# Substitutions in a nanobody directed at a NifU-like protein

The starting design was a 119-residue nanobody (VHH), modelled against a NifU N-terminal domain-containing protein from Pseudomonadota.

Target sequence: MFSMGYSLEVQQRFHSPQRVGEFAAGTPGLVTGEAEDRTLNVWVRVQVQVVGTVIRSVRYRVFGCPHMLAAAGWVAEALQGRESHTMRELDVHEMREILDAPVEKLGKLLVLEDALQACWQAHFVSAQAQKGS

Starting nanobody: QVQLVESGGGLVQPGGSLRLSCAASGSGYFFALMGWYRQAPGEQRESVASMDDDGSTFYADSVKGRFTISRDNAKNTVALQMNSLKPEDTAVYYCHAFAYRDLERYDYWGQGTQVTVSS

The two are predicted to dock like this:
Amino acid sequence: MFSMGYSLEVQQRFHSPQRVGEFAAGTPGLVTGEAEDRTLNVWVRVQVQVVGTVIRSVRYRVFGCPHMLAAAGWVAEALQGRESHTMRELDVHEMREILDAPVEKLGKLLVLEDALQACWQAHFVSAQAQKGS
Amino acid sequence: QVQLVESGGGLVQPGGSLRLSCAASGSGYFFALMGWYRQAPGEQRESVASMDDDGSTFYADSVKGRFTISRDNAKNTVALQMNSLKPEDTAVYYCHAFAYRDLERYDYWGQGTQVTVSS
């Protein structure tokens, strides 16, 4: 059987995306990660507000196909309320499983993972600076 | 800013074929998804087939094996080859595009083209 279709998870997030946008400038605890691949037609920005070691809120913007919009939305939802180290632990295999995404989307999903890694690096740098002050 | 223009609808006997075409106008847009929805009288609009920018295709179960979607990304056109048509395929078919300009998302719809399958 050679059936290809958007999963219900992708359809729901594509039609009613949540947490799209950005935080106001100067929002305390904010870290931003951004990544793109112009060959794959993907750009993603993720902003994470961290209070202490807990993720309070997440916002994102995406340029890409429905799977990328759905993946970013799922990530934003999944991170809320979690420990900040979760930013480096969500990976492409988990995203693919949740979205039931075909293997051909792995390259695009890796761009989102890169954006999350950038968020983590920004958080790590910020946490080290607070220790030294 | 984007206009979708459908063509290729009409009246056909059961078992016949039709090819729908849709062209998108507008500069500076990236069409992340193009596809087709349909709506029969008294029913909700349903997805029929769609294709991502990378060639990934998606079909409703009711049309799988009978319909084939294709895109020409250089011309921003999408086509639907409909074979083995049944009376149940009678509907207005709408072109749909999910597009970006300057990181903003847009959904565009055509005005629709009638497909009628009857003996």
């Amino acid at each position: 059987m050679f059936s290809m279709g958007y999963s219900l998870e992708v359809q729901q997030r594509f039609h009613s995306p949540q947490r799209v946008g950005e935080f106001a400038a100067g929002t305390p605890g904010l870290v931003t990660g951004e990544a793109e691949d112009r060959t794959l037609n993907v750009w993603v920005r993720v902003q994470v507000q961290v209070v202490g070691t807990v993720i309070r809120s997440v916002r994102y913007r995406v340029f890409g196909c429905p799977h990328m919009l759905a993946a970013a939305g799922w990530v934003a939802e999944a991170l809320q309320g979690r420990e900040s180290h979760t930013m480096r632990e969500l990976d492409v295999h988990e995203m693919r499983e949740i979205l039931d995404a075909p293997v051909e989307k792995l390259g695009k999903l890796l761009v989102l993972e890169d954006a999350l890694q950038a968020c983590w690096q920004a958080h790590f740098v910020s946490a080290q600076a607070q220790k030294g002050s | 800013q984007v206009q979708l223009v459908e063509s290729g609808g009409g009246l056909v006997q059961p078992g016949g074929s039709l090819r729908l075409s849709c062209a998108a106008s507008g500069s500076g847009y990236f069409f992340a998804l193009m596809g087709w929805y349909r709506q029969a009288p008294g029913e909700q609009r349903e997805s029929v087939a769609s294709m991502d920018d990378d060639g990934s295709t998606f079909y409703a179960d009711s049309v799988k094996g009978r319909f084939t979607i294709s895109r020409d990304n250089a011309k921003n056109t999408v086509a639907l080859q409909m074979n083995s048509l049944k009376p149940e395929d009678t509907a207005v078919y709408y072109c749909h595009a999910f597009a970006y300009r300057d990181l903003e998302r847009y959904d565009y719809w055509g005005q629709g083209t009638q497909v009628t399958v009857s003996s």

Numbering is sequential along each chain, not by an antibody scheme. The nanobody's CDR1 lay against target Tyr6, Phe14, Asn41, Phe63 and Pro66. Aspartates in CDR2 paired with target Lys105 and Lys108, while CDR3 reached target Phe14, Trp43 and Val62 to Gly64.

All structures and outcomes here were computed, and no binding was measured. Each round altered the current lead, the best nanobody so far, and was compared with it.

## Round 1. L103D and D107T

In CDR3, Leu103 rested against target Trp43 and Phe63, while Asp107 had no lasting contact. Predicted affinity after L103D and D107T was greatly reduced. Neither new residue engaged the target steadily, and binder Arg105 lost target Phe14. Aspartate probably suited the aromatic patch poorly, although the substitutions were not separated.

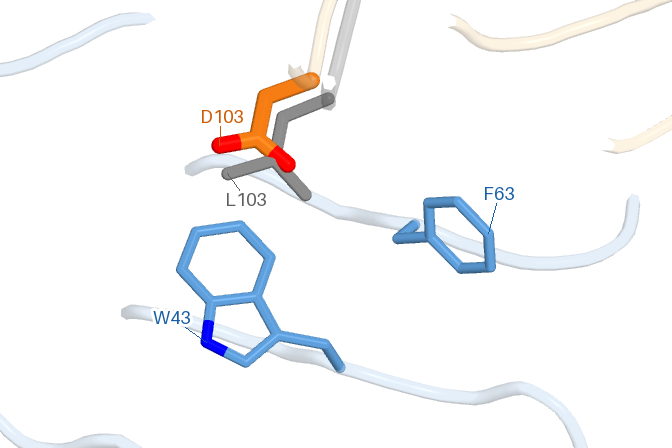
L103D near target Trp43 and Phe63, with the old side chain gray, the new one orange and target residues blue. The close-ups each come from a single predicted structure, whose polar contacts are dashed; the discussion ignores those that don't recur across predictions.

## Round 2. L33R

Leu33 in CDR1 touched target Tyr6, Phe14 and Pro66. Once L33R was made, the modelled interaction was severely undermined. No reliable binding arrangement emerged, possibly because this largely nonpolar site could not accommodate a long, charged side chain.

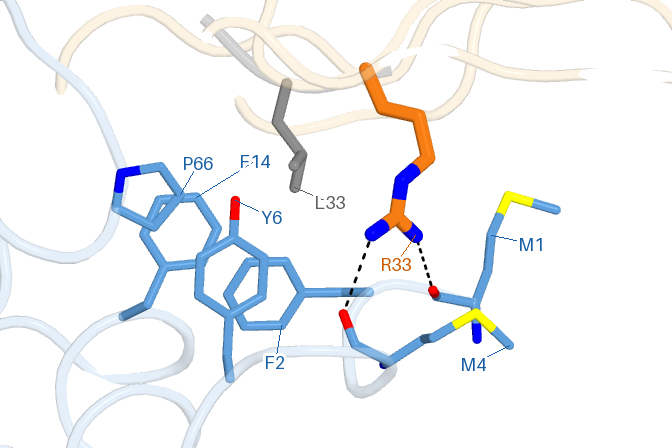
L33R with target residues including Tyr6, Phe14 and Pro66.

## Round 3. L103R and E104D

Leu103 lay on target Trp43 and Phe63, and its CDR3 neighbour Glu104 grazed target Arg61. The model indicated that L103R with E104D strengthened the interface, and the variant became the current lead. Arg103 kept the aromatic contacts, formed salt bridges to target Glu34 and Glu36, and hydrogen-bonded through its backbone to target Arg61. Asp104 formed a salt bridge with that same arginine. Complementary charges plausibly explained the gain, but neither substitution could be credited alone.

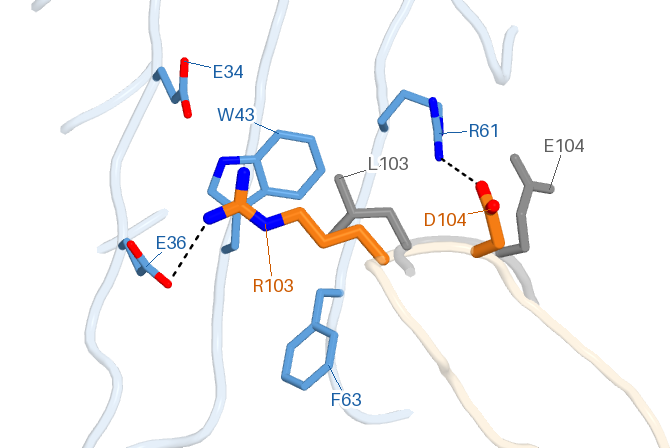
L103R and E104D with target Glu34, Glu36, Trp43, Arg61 and Phe63.

## Round 4. D52I

Asp52 in CDR2 hydrogen-bonded to target Tyr6, touched Cys65 and paired with Lys105. According to the model, D52I likely diminished binding substantially. Ile52 contacted target Tyr6, Cys65 and Pro66, but the salt bridge disappeared, as did that between binder Asp53 and target Lys108. Nonpolar contact apparently could not replace charge pairing.

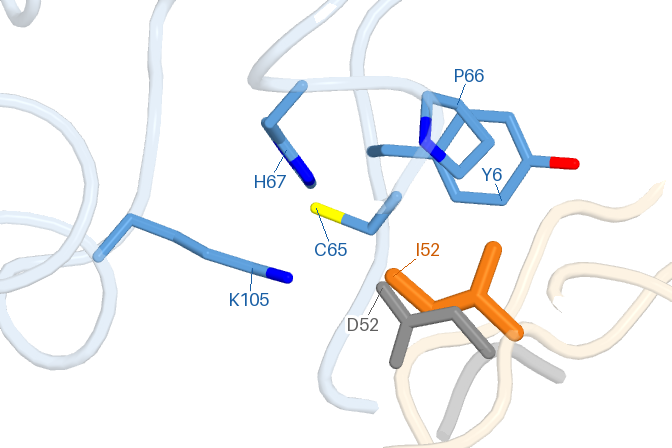
D52I with target Tyr6, Cys65, Pro66, His67 and Lys105.

## Round 5. Y100S and R105L

In CDR3, Tyr100 covered target Val62 to Gly64, with hydrogen bonds to that backbone, and Arg105 bonded to the backbone of target Phe14. The Y100S/R105L variant was predicted to be a much weaker binder than the current lead. Ser100 only brushed target Phe63, which Leu105 also touched. Losing the ring or either residue's hydrogen bonding could have been responsible.

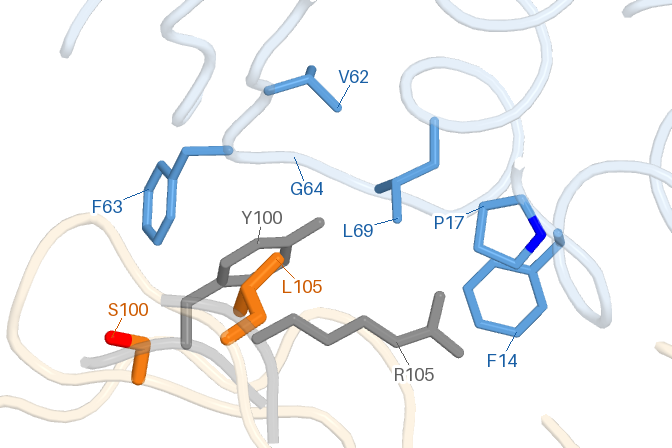
Y100S and R105L with target residues including Phe14, Val62, Phe63 and Gly64.

## Round 6. Y100R

Here Tyr100, lying along target Val62 to Gly64, was replaced alone. Computed affinity after Y100R fell sharply. The nanobody shifted, and Arg100 touched target Phe63 and paired with Glu36, while binder Arg103 lost its own bridge to that glutamate. The new salt bridge thus seemed merely to displace an existing one, at the cost of tyrosine's backbone hydrogen bonds.

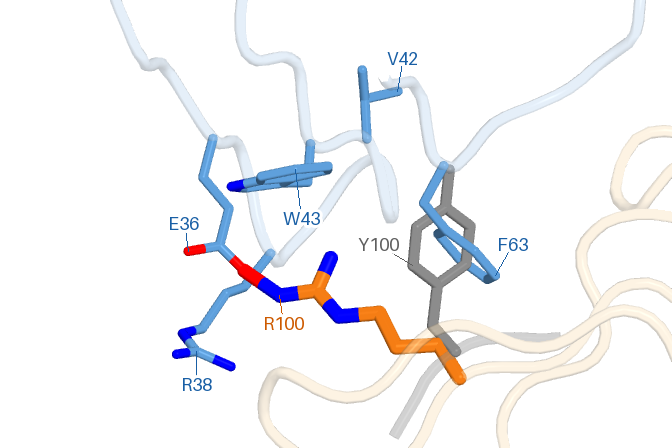
Y100R with target residues including Glu36, Trp43 and Phe63, the old binder overlaid on the new pose.

## Round 7. R103E

Arg103 engaged target Glu34, Glu36, Trp43, Arg61 and Phe63. With R103E in place, the predicted interaction was heavily undermined. Glu103 retained only the contact with target Trp43. As with aspartate in round 1, a negative charge was probably unwelcome near the target's glutamates.

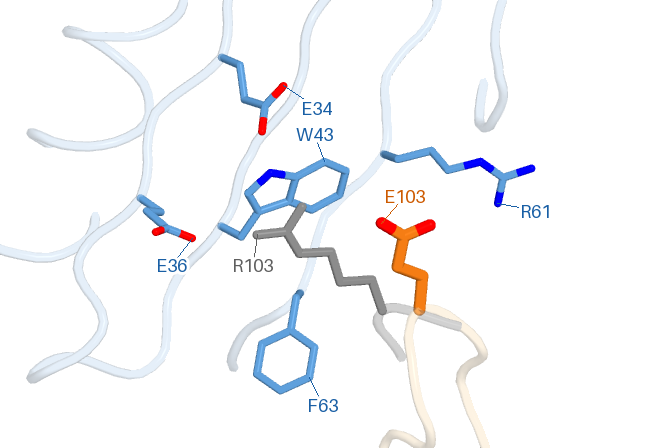
R103E with target Glu34, Glu36, Trp43, Arg61 and Phe63.

## Round 8. D52M and F98W

Asp52 contacted target Tyr6, Cys65 and Lys105, and Phe98 in CDR3 leaned on target Phe14. The model indicated that D52M with F98W greatly weakened the interface. Met52 touched target Tyr6 and Cys65 to His67, while Trp98 spread over target Phe14, Cys65, Pro66 and Leu69. The salt bridges lost in round 4 vanished again, implicating the removal of Asp52 without excluding a cost from tryptophan.

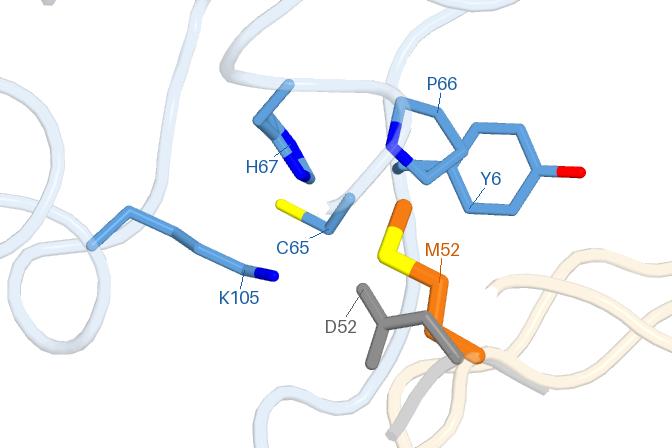
D52M with target Tyr6, Cys65, Pro66, His67 and Lys105.

## Round 9. A32Y

Ala32 in CDR1 made only glancing contact with target Gly64 to Pro66. By the model's account, A32Y likely enhanced binding, and it was carried forward. Tyr32 lay against target Asn41 and Phe63 to Cys65 and hydrogen-bonded to the Asn41 backbone. It appeared to fill unused space, outweighing losses such as the bridge from binder Arg103 to target Glu34.

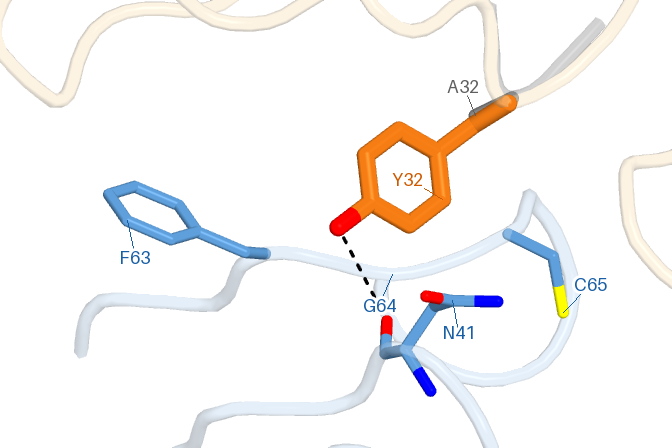
A32Y with target Asn41, Phe63, Gly64 and Cys65.

## Round 10. F58Q and R105Q

Phe58 in CDR2 touched target Tyr6 and His67, while Arg105 rested on target Phe14 and bonded to its backbone. The F58Q/R105Q variant was expected to bind more weakly than the current lead. The nanobody moved, placing Gln58 by target Gly5 and Tyr6, and Gln105 by target Pro17, Val20 and Leu69. Binder Asp53 also lost its bridge to target Lys108. Either substitution might have unsettled the fit.

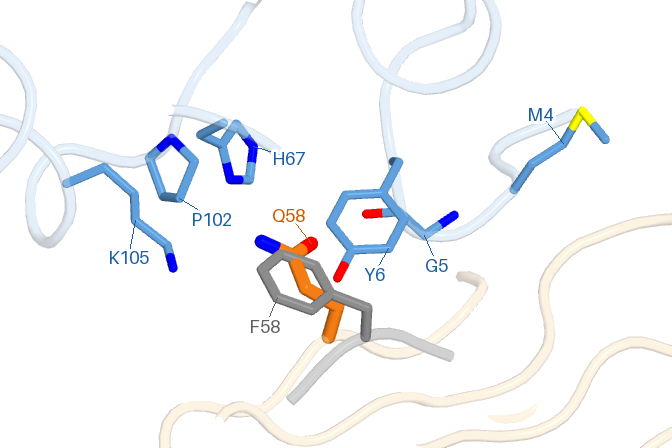
F58Q with target residues including Gly5, Tyr6 and His67.

## Round 11. D102G

Asp102 in CDR3 had no persistent contact with the target. Predicted affinity after D102G was reduced. Gly102 scarcely reached target Phe63, and binder Arg103 slipped off that ring. The contacts explained little, though glycine may have loosened the loop.

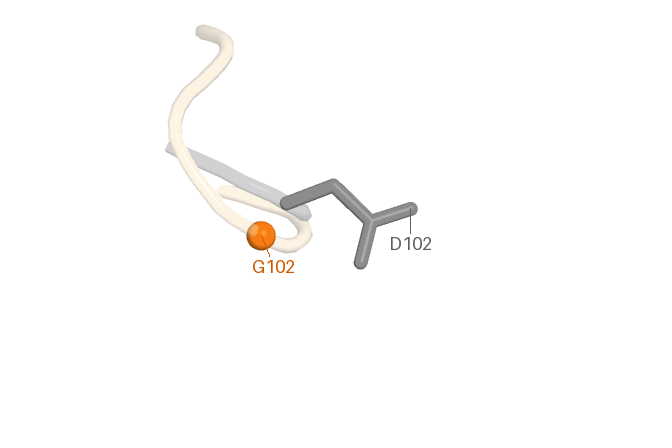
D102G, with no target residue near enough to be drawn.

## Round 12. F98L

Phe98 by now touched target Phe14, Cys65, Pro66 and Leu69. Once F98L was made, the modelled interaction was strengthened, giving a new current lead. Leu98 kept only target Phe14 and Leu69, but binder Phe30, Tyr32 and Tyr37 gained contacts with target Phe63, Lys108 and His15, respectively. The smaller side chain may have let the surrounding surfaces settle together.

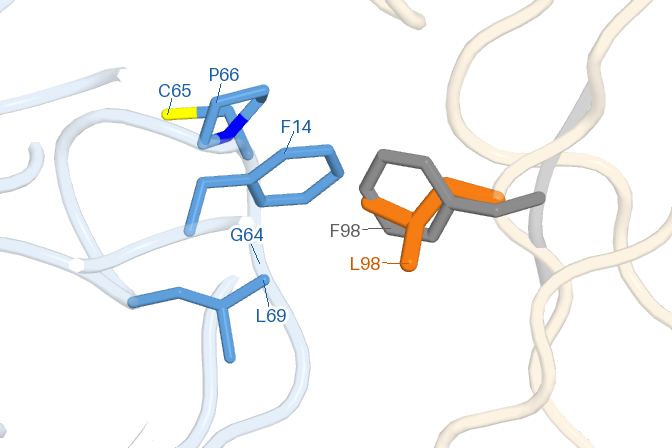
F98L with target Phe14, Gly64, Cys65, Pro66 and Leu69.

## Round 13. D104Q

Asp104 formed a salt bridge with target Arg61. The model indicated that D104Q left the interface about as strong as before, and the current lead was retained. Gln104 hydrogen-bonded to the same arginine, suggesting that a neutral polar partner sufficed.

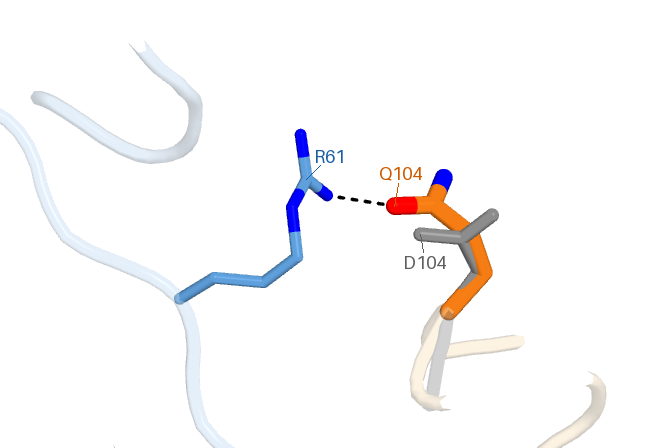
D104Q with target Arg61.

## Round 14. S50V

Ser50 in CDR2 hydrogen-bonded to target Tyr6. Judging from the model, S50V likely diminished binding by a wide margin. Val50 made no lasting contact, and binder Phe58 lost target His67, Pro102 and Lys105. Removing the hydroxyl or adding a branched side chain may have disturbed this part of the interface.

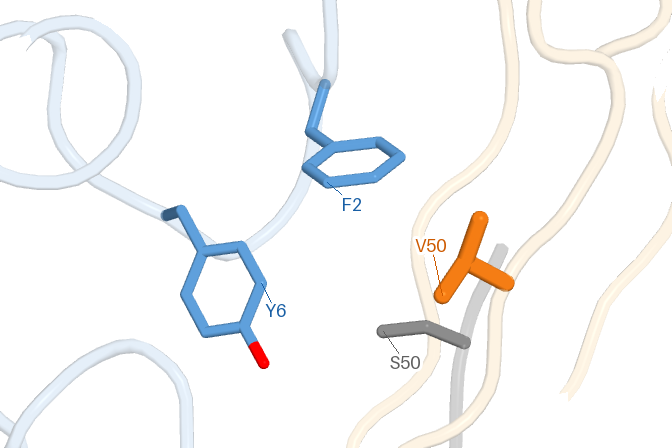
S50V with target Phe2 and Tyr6.

## Round 15. Y32G and R105M

Tyr32 contacted target Asn41, Phe63 to Cys65 and Lys108, while Arg105 engaged target Phe14 and Leu69. The Y32G/R105M variant was predicted to be a far weaker binder than the current lead. The model could not place it confidently on the target. Losing the tyrosine probably contributed, given round 9, but the share due to R105M was unknown.

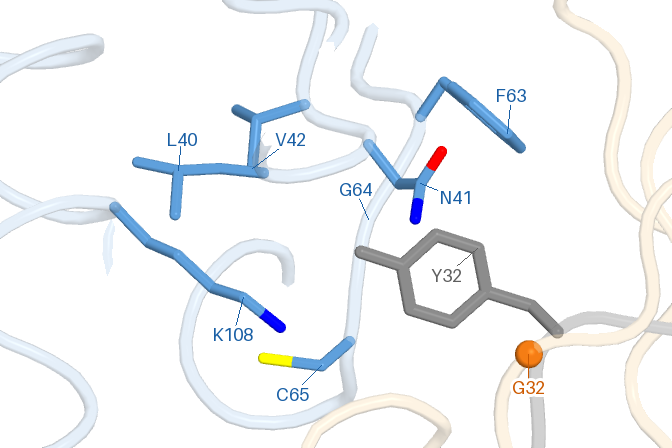
Y32G with target residues including Asn41, Phe63, Gly64, Cys65 and Lys108.

## Round 16. Y100L

Tyr100 lay against target Phe63 and Gly64 and hydrogen-bonded to the Gly64 backbone. Computed affinity after Y100L dropped steeply. No dependable arrangement of the complex was found. Together with the serine and arginine variants, this suggested that the site favored a ring combined with a hydrogen-bonding group.

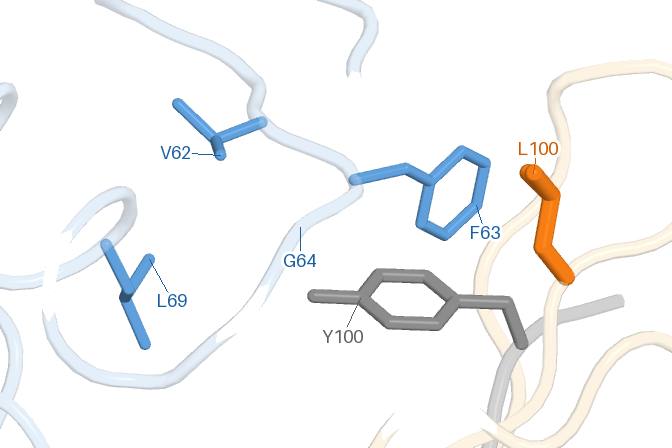
Y100L with target Val62, Phe63, Gly64 and Leu69.

## The resulting design and the target's preferences

The best design came from round 12 and carried A32Y, F98L, L103R and E104D. Its interface was modelled with confidence, and its predicted binding was far better than that of the starting nanobody.

Final nanobody: QVQLVESGGGLVQPGGSLRLSCAASGSGYFFYLMGWYRQAPGEQRESVASMDDDGSTFYADSVKGRFTISRDNAKNTVALQMNSLKPEDTAVYYCHALAYRDRDRYDYWGQGTQVTVSS

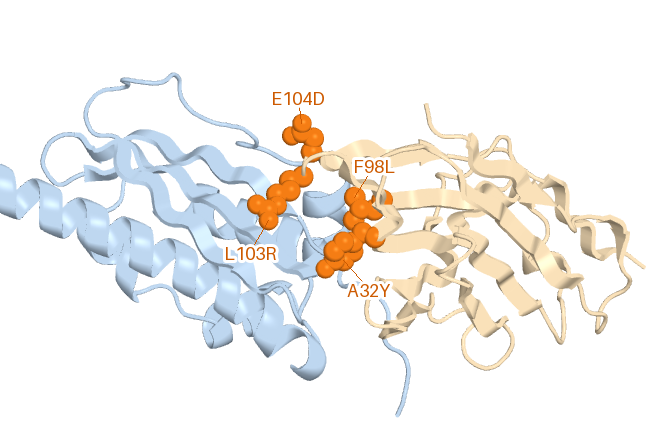
The final complex, with the target pale blue, the binder pale orange and side chains differing from the start as orange spheres.

The predictions favored tyrosines at binder positions 32 and 100, covering the target loop around Gly64 and hydrogen-bonding to the target backbone. They also favored matched charges, with binder Asp52 to Asp54 facing target Lys105 and Lys108, and binder Arg103 reaching over target Trp43 and Phe63 to Glu36. Opposite target Arg61, aspartate and glutamine served about equally at binder position 104.

Near target Phe14 and Pro66, the model preferred leucine to phenylalanine at binder position 98 and to arginine at 33. It also favored keeping binder Ser50, bonded to target Tyr6. Binder Phe58 and Arg105 seemed worth retaining, although neither was replaced alone.

The predictions argued against an acid at binder position 103, a hydrophobic residue at 50 or 52, glycine at 102, and each tested replacement of Tyr100. Added nonpolar contact did not appear to compensate for losing the salt bridges to the target's lysines.